Researcher: The target is primosomal replication protein N from Pseudomonadota.

Target sequence: MNCITLSGKLVERKALRYTPAGVAVSEGWLQHSSSQIESGVERLVEVEIAVVALGENARWLQAAPLGGAVKLTGFLAAKSRNSKAPVLHVNTLEFLEGNENGSILQEEG

Starting binder: SSEDEEYLEDQKQVMKFFFRLYKEGKMDIEELVADLKEMMGDEFSEEEKYRMAEFMLENGISEEAAEEFLRIMLSS

Co-folded model of the target and the binder:
Amino acid sequence: MNCITLSGKLVERKALRYTPAGVAVSEGWLQHSSSQIESGVERLVEVEIAVVALGENARWLQAAPLGGAVKLTGFLAAKSRNSKAPVLHVNTLEFLEGNENGSILQEEG
Amino acid sequence: SSEDEEYLEDQKQVMKFFFRLYKEGKMDIEELVADLKEMMGDEFSEEEKYRMAEFMLENGISEEAAEEFLRIMLSS
Repeated sequence: MNCITLSGKLVERKALRYTPAGVAVSEGWLQHSSSQIESGVERLVEVEIAVVALGENARWLQAAPLGGAVKLTGFLAAKSRNSKAPVLHVNTLEFLEGNENGSILQEEG
Repeated sequence: SSEDEEYLEDQKQVMKFFFRLYKEGKMDIEELVADLKEMMGDEFSEEEKYRMAEFMLENGISEEAAEEFLRIMLSS
């Protein structure tokens, strides 16, 4: 099982690009901060991780304001055959402040 | 190589995303090959190419389409 949920701030983003078949690709960096309990001891955690999003998620990632808070779900994979650096591949994205995109399925119900 | 097998295993979710687009008619087999090479690199071993075609079958892509995929991958 490779399923990651992570919230943080989108601190950097490359320009939107497209694959040969026209699939949108967005790449960026998520900065995460939290307080965690590790073996009964509270610890502050700060980490940055590369993120990549495809298709509609790429457009949502491009729409997120820089420095804005997001909650991502996805999976980790290596950056390349020759790099151990992890990249978070986005499956879902939620803006944590002001659900301004209207993605909520609450109309009529 | 075993490193190649580990890389392909790690990329299965990316492959599934593109397989879905292919099944939805949003790309043809040649475009699928091009997009996978864009996202995963273009240095696949012959064994990896066969494994990718096998994975297409496991994900509901027809035998004919998987054979076409493999033909294109092996010719390049």

Modeller: All structures and binding effects here are computed, not measured.

Researcher: What happens to the binder with arginine in place of Asp10, methionine in place of Phe18, isoleucine in place of Ala34 and glutamine in place of Glu43?

Modeller: Computed binding drops sharply, and the binder has no reliable placement. Phe18, in helix 1, had rested on the target's Val23 and Leu54, and Ala34 on its Pro20. Those nonpolar fits may suffer, but no mutation can be singled out.

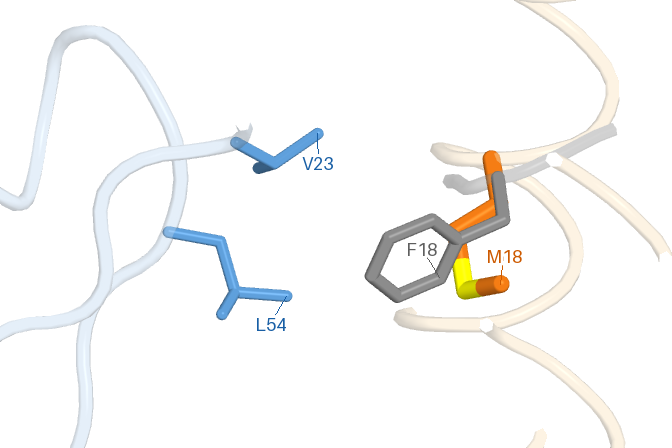
Methionine in place of Phe18, overlaid on the earlier pose, with the old side chain gray, the new orange and target Val23 and Leu54 blue. Each close-up shows one of several predicted models, with close polar atoms joined by dashes; only those that persist from model to model count as bonds in the text.

Researcher: And leucine in place of Gln13, with aspartate in place of Glu48?

Modeller: The pair is predicted to be strongly deleterious, leaving the docking uncertain. Gln13 lay against target Phe75, and Glu48, in helix 3, formed a salt bridge with target Arg81. Either change could be responsible.

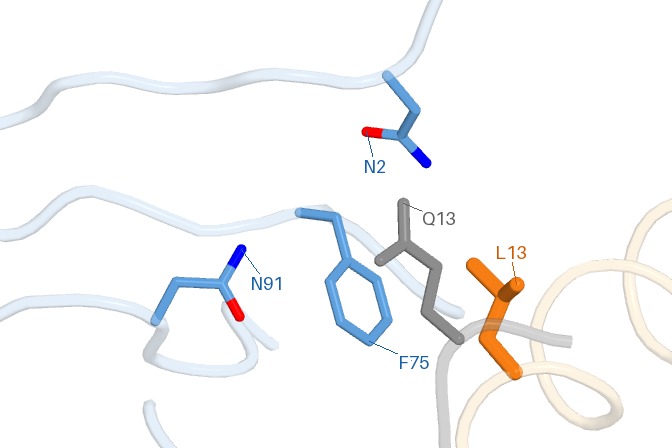
Leucine in place of Gln13, with target Asn2, Phe75 and Asn91.

Researcher: Phenylalanine in place of Tyr7 and leucine in place of Glu31?

Modeller: Together they are expected to enhance affinity, making this the working design. Phe7 keeps the ring against target Arg81. Leu31, in helix 2, touches the target's Pro20 as well as Ala21, a nonpolar loop that plausibly suits leucine better than glutamate.

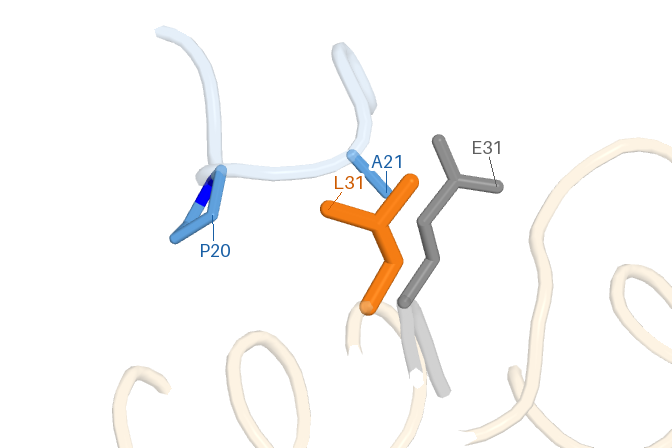
Leucine in place of Glu31, with target Pro20 and Ala21.

Researcher: How about tyrosine in place of Val14?

Modeller: It is predicted to be very harmful, and no dependable complex emerges. Val14 sits against target Phe75, where a large ring probably lacks room.

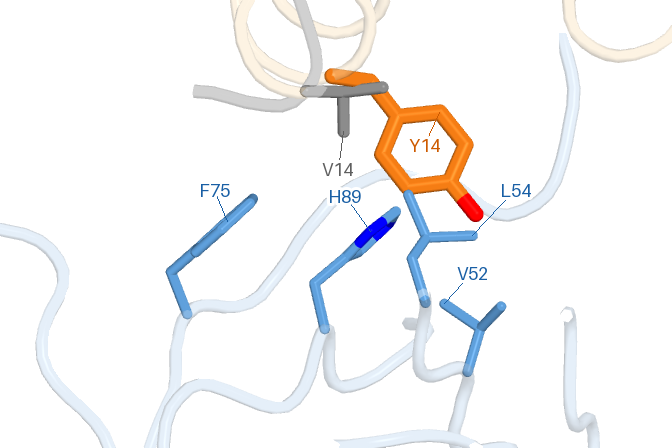
Tyrosine in place of Val14, with target Val52, Leu54, Phe75 and His89.

Researcher: Leucine in place of Ala34, plus lysine in place of Glu48?

Modeller: Computed binding goes down steeply, with the binder's position unresolved. Leucine may crowd target Pro20, while lysine replaces a salt bridge partner of target Arg81 with a like charge. Their effects can't be separated.

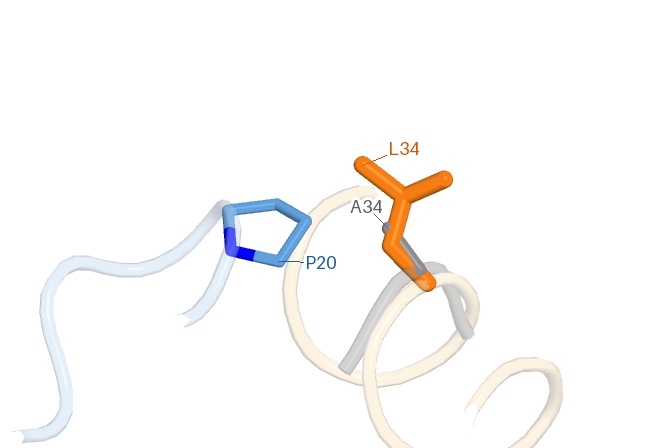
Leucine in place of Ala34, overlaid on the earlier pose, with target Pro20.

Researcher: What about isoleucine in place of Met39?

Modeller: That is predicted to be beneficial and joins the working design. This helix 2 position keeps the target's Val25 and Leu54 and adds Thr19, so the compact, branched side chain seems to fit better. Elsewhere, binder Gln11 gains a hydrogen bond to the backbone of target Ala78, while binder Glu43 loses its backbone bond to target Arg81.

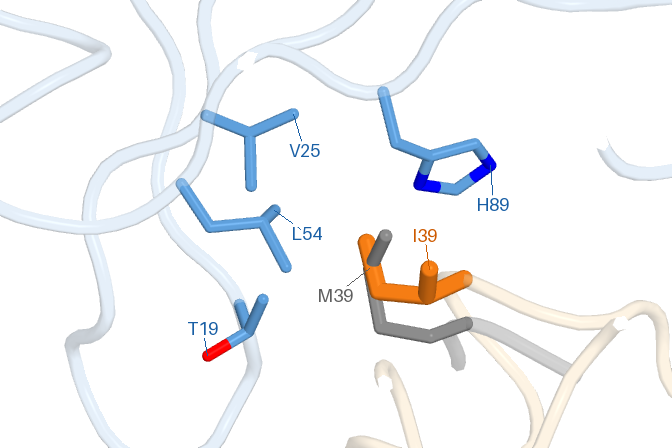
Isoleucine in place of Met39, with target Thr19, Val25, Leu54 and His89.

Researcher: Asparagine in place of Gln13, tyrosine in place of Phe17, histidine in place of Ile39 and arginine in place of Glu43?

Modeller: These are expected to reduce affinity greatly, and the predicted arrangement is unreliable. Phe17 and Ile39 both covered target Leu54, so added polarity there may be costly. Arg43 also brings positive charge near the target's Arg81.

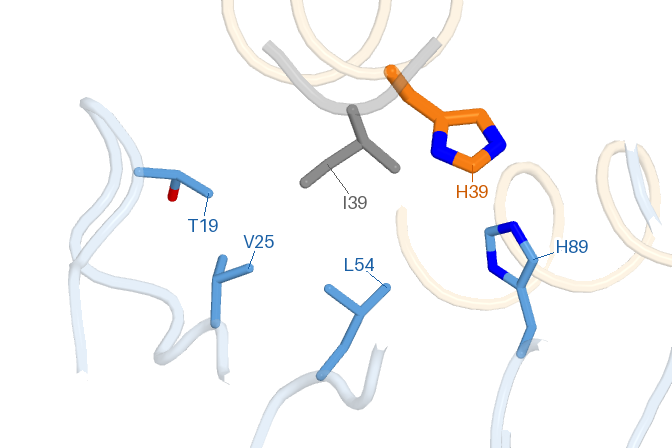
Histidine in place of Ile39, overlaid on the earlier pose, with target Thr19, Val25, Leu54 and His89.

Researcher: And tyrosine in place of Lys26?

Modeller: The predicted effect is severely deleterious, with no trustworthy binding mode. This loop lysine only grazed target Ala21, so the contacts don't explain it.

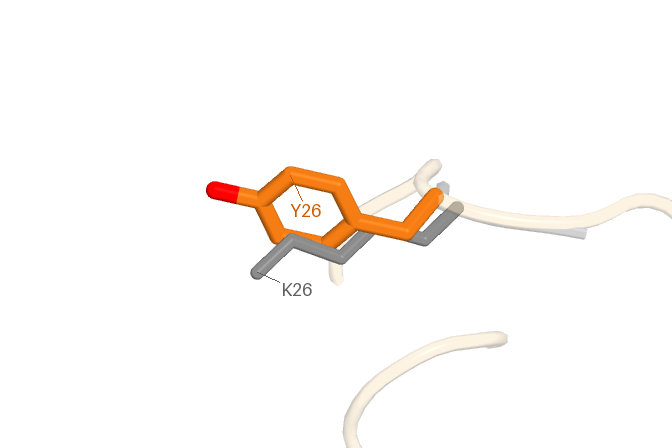
Tyrosine in place of Lys26, overlaid on the earlier pose, with no target residue close enough to draw.

Researcher: Tyrosine in place of Phe7, glutamate in place of both Phe17 and Arg20, and leucine in place of Ile39?

Modeller: Computed binding falls a long way. Glu17 loses target Val23 and hardly reaches Leu54, Leu39 loses target Val25, and Tyr7 loses target Ser80. Position 20 has no lasting contact either way. Thinner coverage of the hydrophobic patch is a likely contributor.

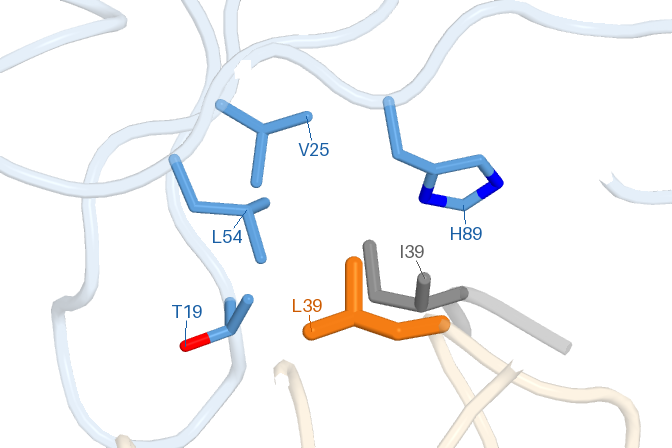
Leucine in place of Ile39, with target Thr19, Val25, Leu54 and His89.

Researcher: What does proline in place of Gln13 do?

Modeller: It is predicted to be neutral, and the working design keeps glutamine. Proline still meets target Phe75, though it usually strains a helix.

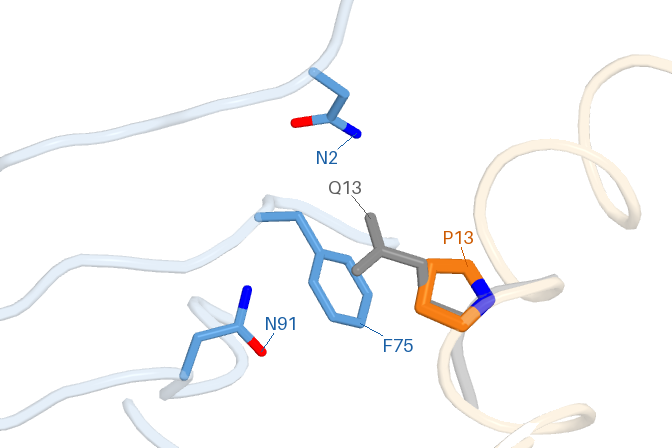
Proline in place of Gln13, with target Asn2, Phe75 and Asn91.

Researcher: Leucine in place of Gln11?

Modeller: That is predicted to be harmful. Leucine's side chain cannot make glutamine's hydrogen bond to the target's Ala78 backbone, and it finds no stable contact instead. Binder Asp10 picks up a bond there, but Phe18 leaves target Val23 and Leu54.

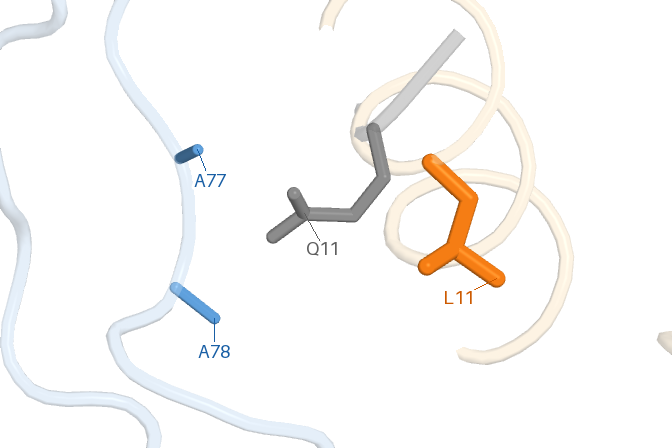
Leucine in place of Gln11, with target Ala77 and Ala78.

Researcher: Aspartate in place of both Glu38 and Glu43, threonine in place of Ser45 and isoleucine in place of Glu48?

Modeller: Computed binding goes up, and all four enter the working design. In the binder's loop, Glu43 had bonded to target Asn82, whereas Asp43 also hydrogen-bonds to the target's Ser80 and the backbone of Arg81 and Asn82. Thr45 and Ile48 lean on that arginine, although position 48 gives up its salt bridge. Asp38 retains the bridge to target Arg17. The richer loop network may explain the gain, but no mutation is isolated.

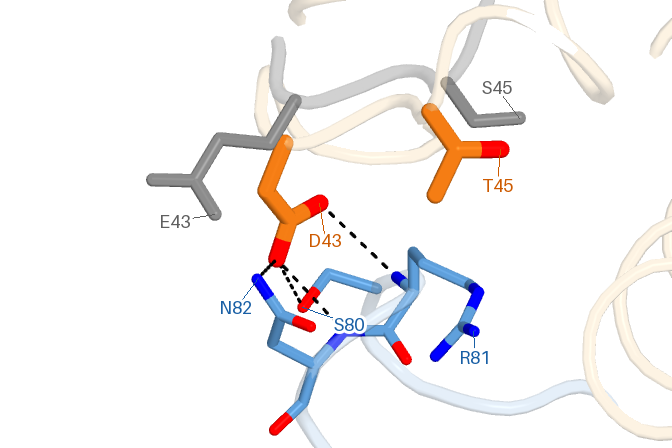
Aspartate in place of Glu43 and threonine in place of Ser45, with target Ser80, Arg81 and Asn82.

Researcher: Glutamate in place of Met40?

Modeller: A large reduction in affinity is expected. Both side chains merely brush the target's Lys79, Ser80 and Arg81, so the contacts offer no explanation. Methionine might support the binder's own fold.

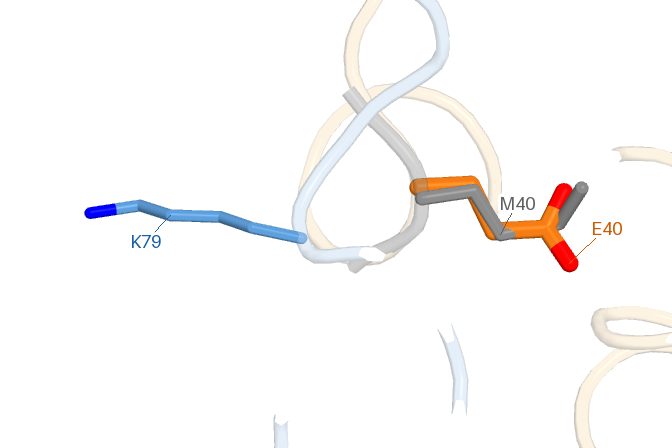
Glutamate in place of Met40, with target Lys79.

Researcher: How about glutamate in place of Asp10 and asparagine in place of Phe17?

Modeller: The combination is predicted to be highly deleterious. Glu10 loses aspartate's hydrogen bond to target Asn2. Asn17 no longer covers the target's Val23 and Leu54, and binder Phe18 also loses Val23. Both losses could matter.

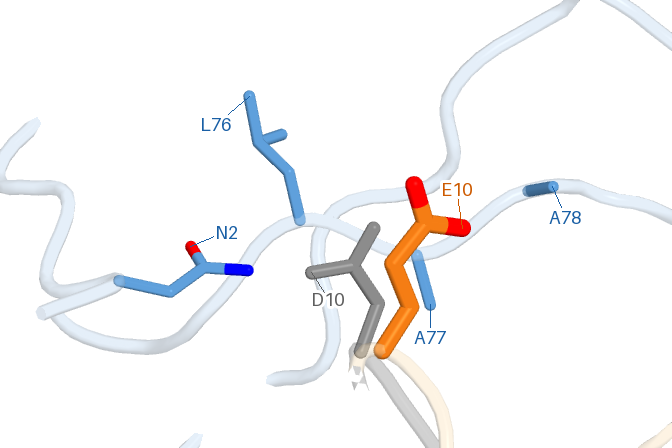
Glutamate in place of Asp10, with target Asn2, Leu76, Ala77 and Ala78.

Researcher: Glycine in place of Gln11?

Modeller: Computed binding goes down. As with leucine, the bond to target Ala78 disappears, suggesting that it matters. Binder Gln13 gains a hydrogen bond to target Asn91, apparently without compensating.

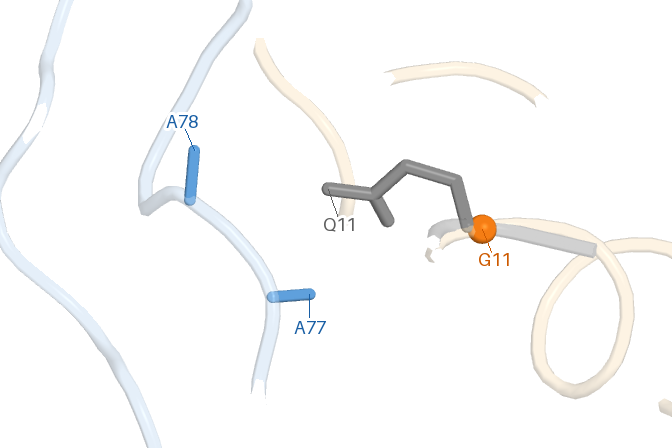
Glycine in place of Gln11, with target Ala77 and Ala78.

Researcher: Histidine in place of Gln11, with glutamate in place of Lys16?

Modeller: This is predicted to be helpful and becomes the working design. His11 preserves the bond to the target's Ala78 backbone and lays its ring against Ala77 and Ala78. Binder Gln13 also bonds to target Asn91. Position 16 has no persistent contact before or after, though its charge reversal could contribute.

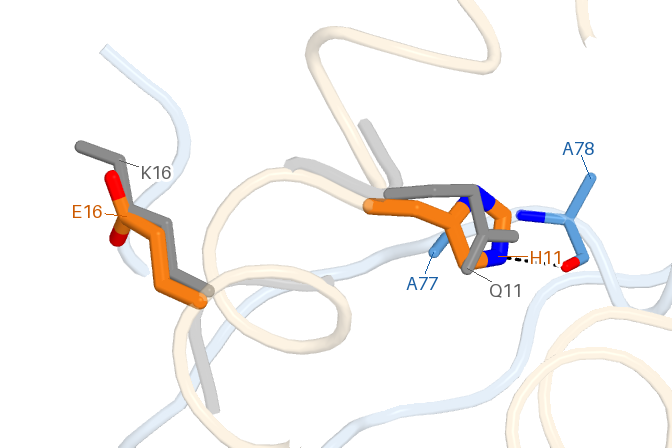
Histidine in place of Gln11 and glutamate in place of Lys16, with target Ala77 and Ala78.

Researcher: Tyrosine in place of Gln13 and tryptophan in place of Thr45?

Modeller: They are expected to reduce affinity substantially. Tyr13 touches target Phe75 and Asn91 but loses the hydrogen bond. Trp45 leaves target Arg81, as do binder Ile48 and the salt bridge from binder Glu3, suggesting a loosened hold on that loop.

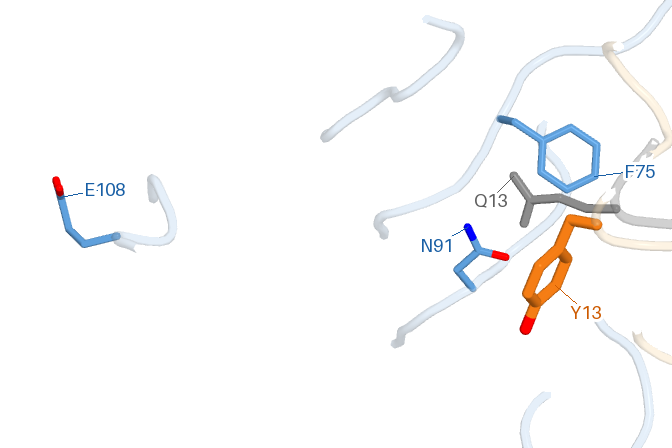
Tyrosine in place of Gln13, with target Phe75, Asn91 and Glu108.

Researcher: And tryptophan in place of His11?

Modeller: It is predicted to be very harmful. The larger ring reaches target Ala77 and His89 but loses the Ala78 bond, and binder Asp43 lets go of target Ser80. Extra surface seems a poor substitute for a well-placed hydrogen bond.

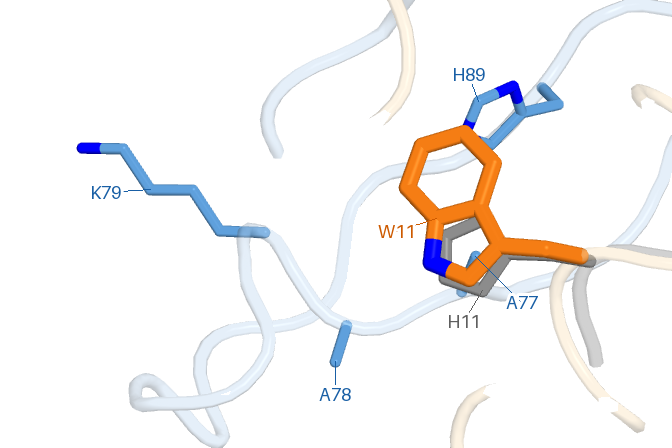
Tryptophan in place of His11, with target Ala77, Ala78, Lys79 and His89.

Researcher: Which design is best overall?

Modeller: The one that added His11 and Glu16, carrying Phe7, Leu31, Asp38, Ile39, Asp43, Thr45 and Ile48 from earlier. Its predicted binding is far better than the starting binder's, with a confidently modelled interface.

Its sequence is: SSEDEEFLEDHKQVMEFFFRLYKEGKMDIELLVADLKDIMGDDFTEEIKYRMAEFMLENGISEEAAEEFLRIMLSS

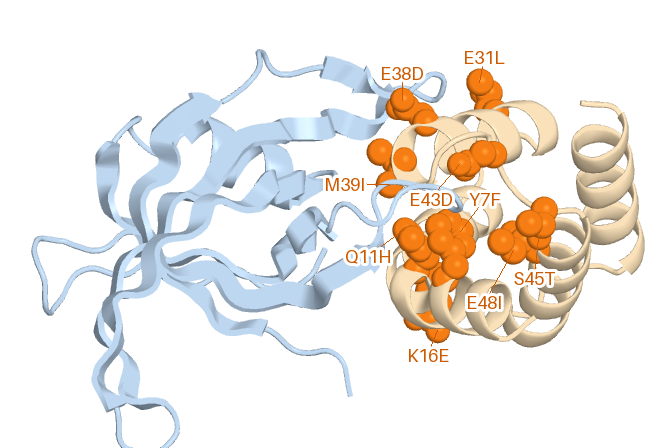
The final complex, with the target pale blue, the binder pale orange and side chains that differ from the start as orange spheres.

Researcher: What does this target want from a binder?

Modeller: The predictions favor nonpolar cover for the target's Val23, Val25 and Leu54, supplied by binder Phe17, Phe18 and Ile39. They favor a compact Val14 against target Phe75, and Leu31 and Ala34 around target Pro20.

The favored polar anchors are histidine or glutamine at binder position 11 for the target's Ala78 backbone, Asp35 for target Thr19, Asp38 for target Arg17, and Asp43 for the target's loop from Ser80 to Asn82. Its Arg81 takes salt bridges from binder Glu3 and Asp4, with Phe7, Thr45 and Ile48 alongside.

In the binder, the predictions argue against a bulky ring at 14, losing the hydrogen bond at 11, tyrosine at 26 and glutamate at 40. Polar residues at 17 and larger ones at 34 also look unfavorable, though they appear only alongside other mutations.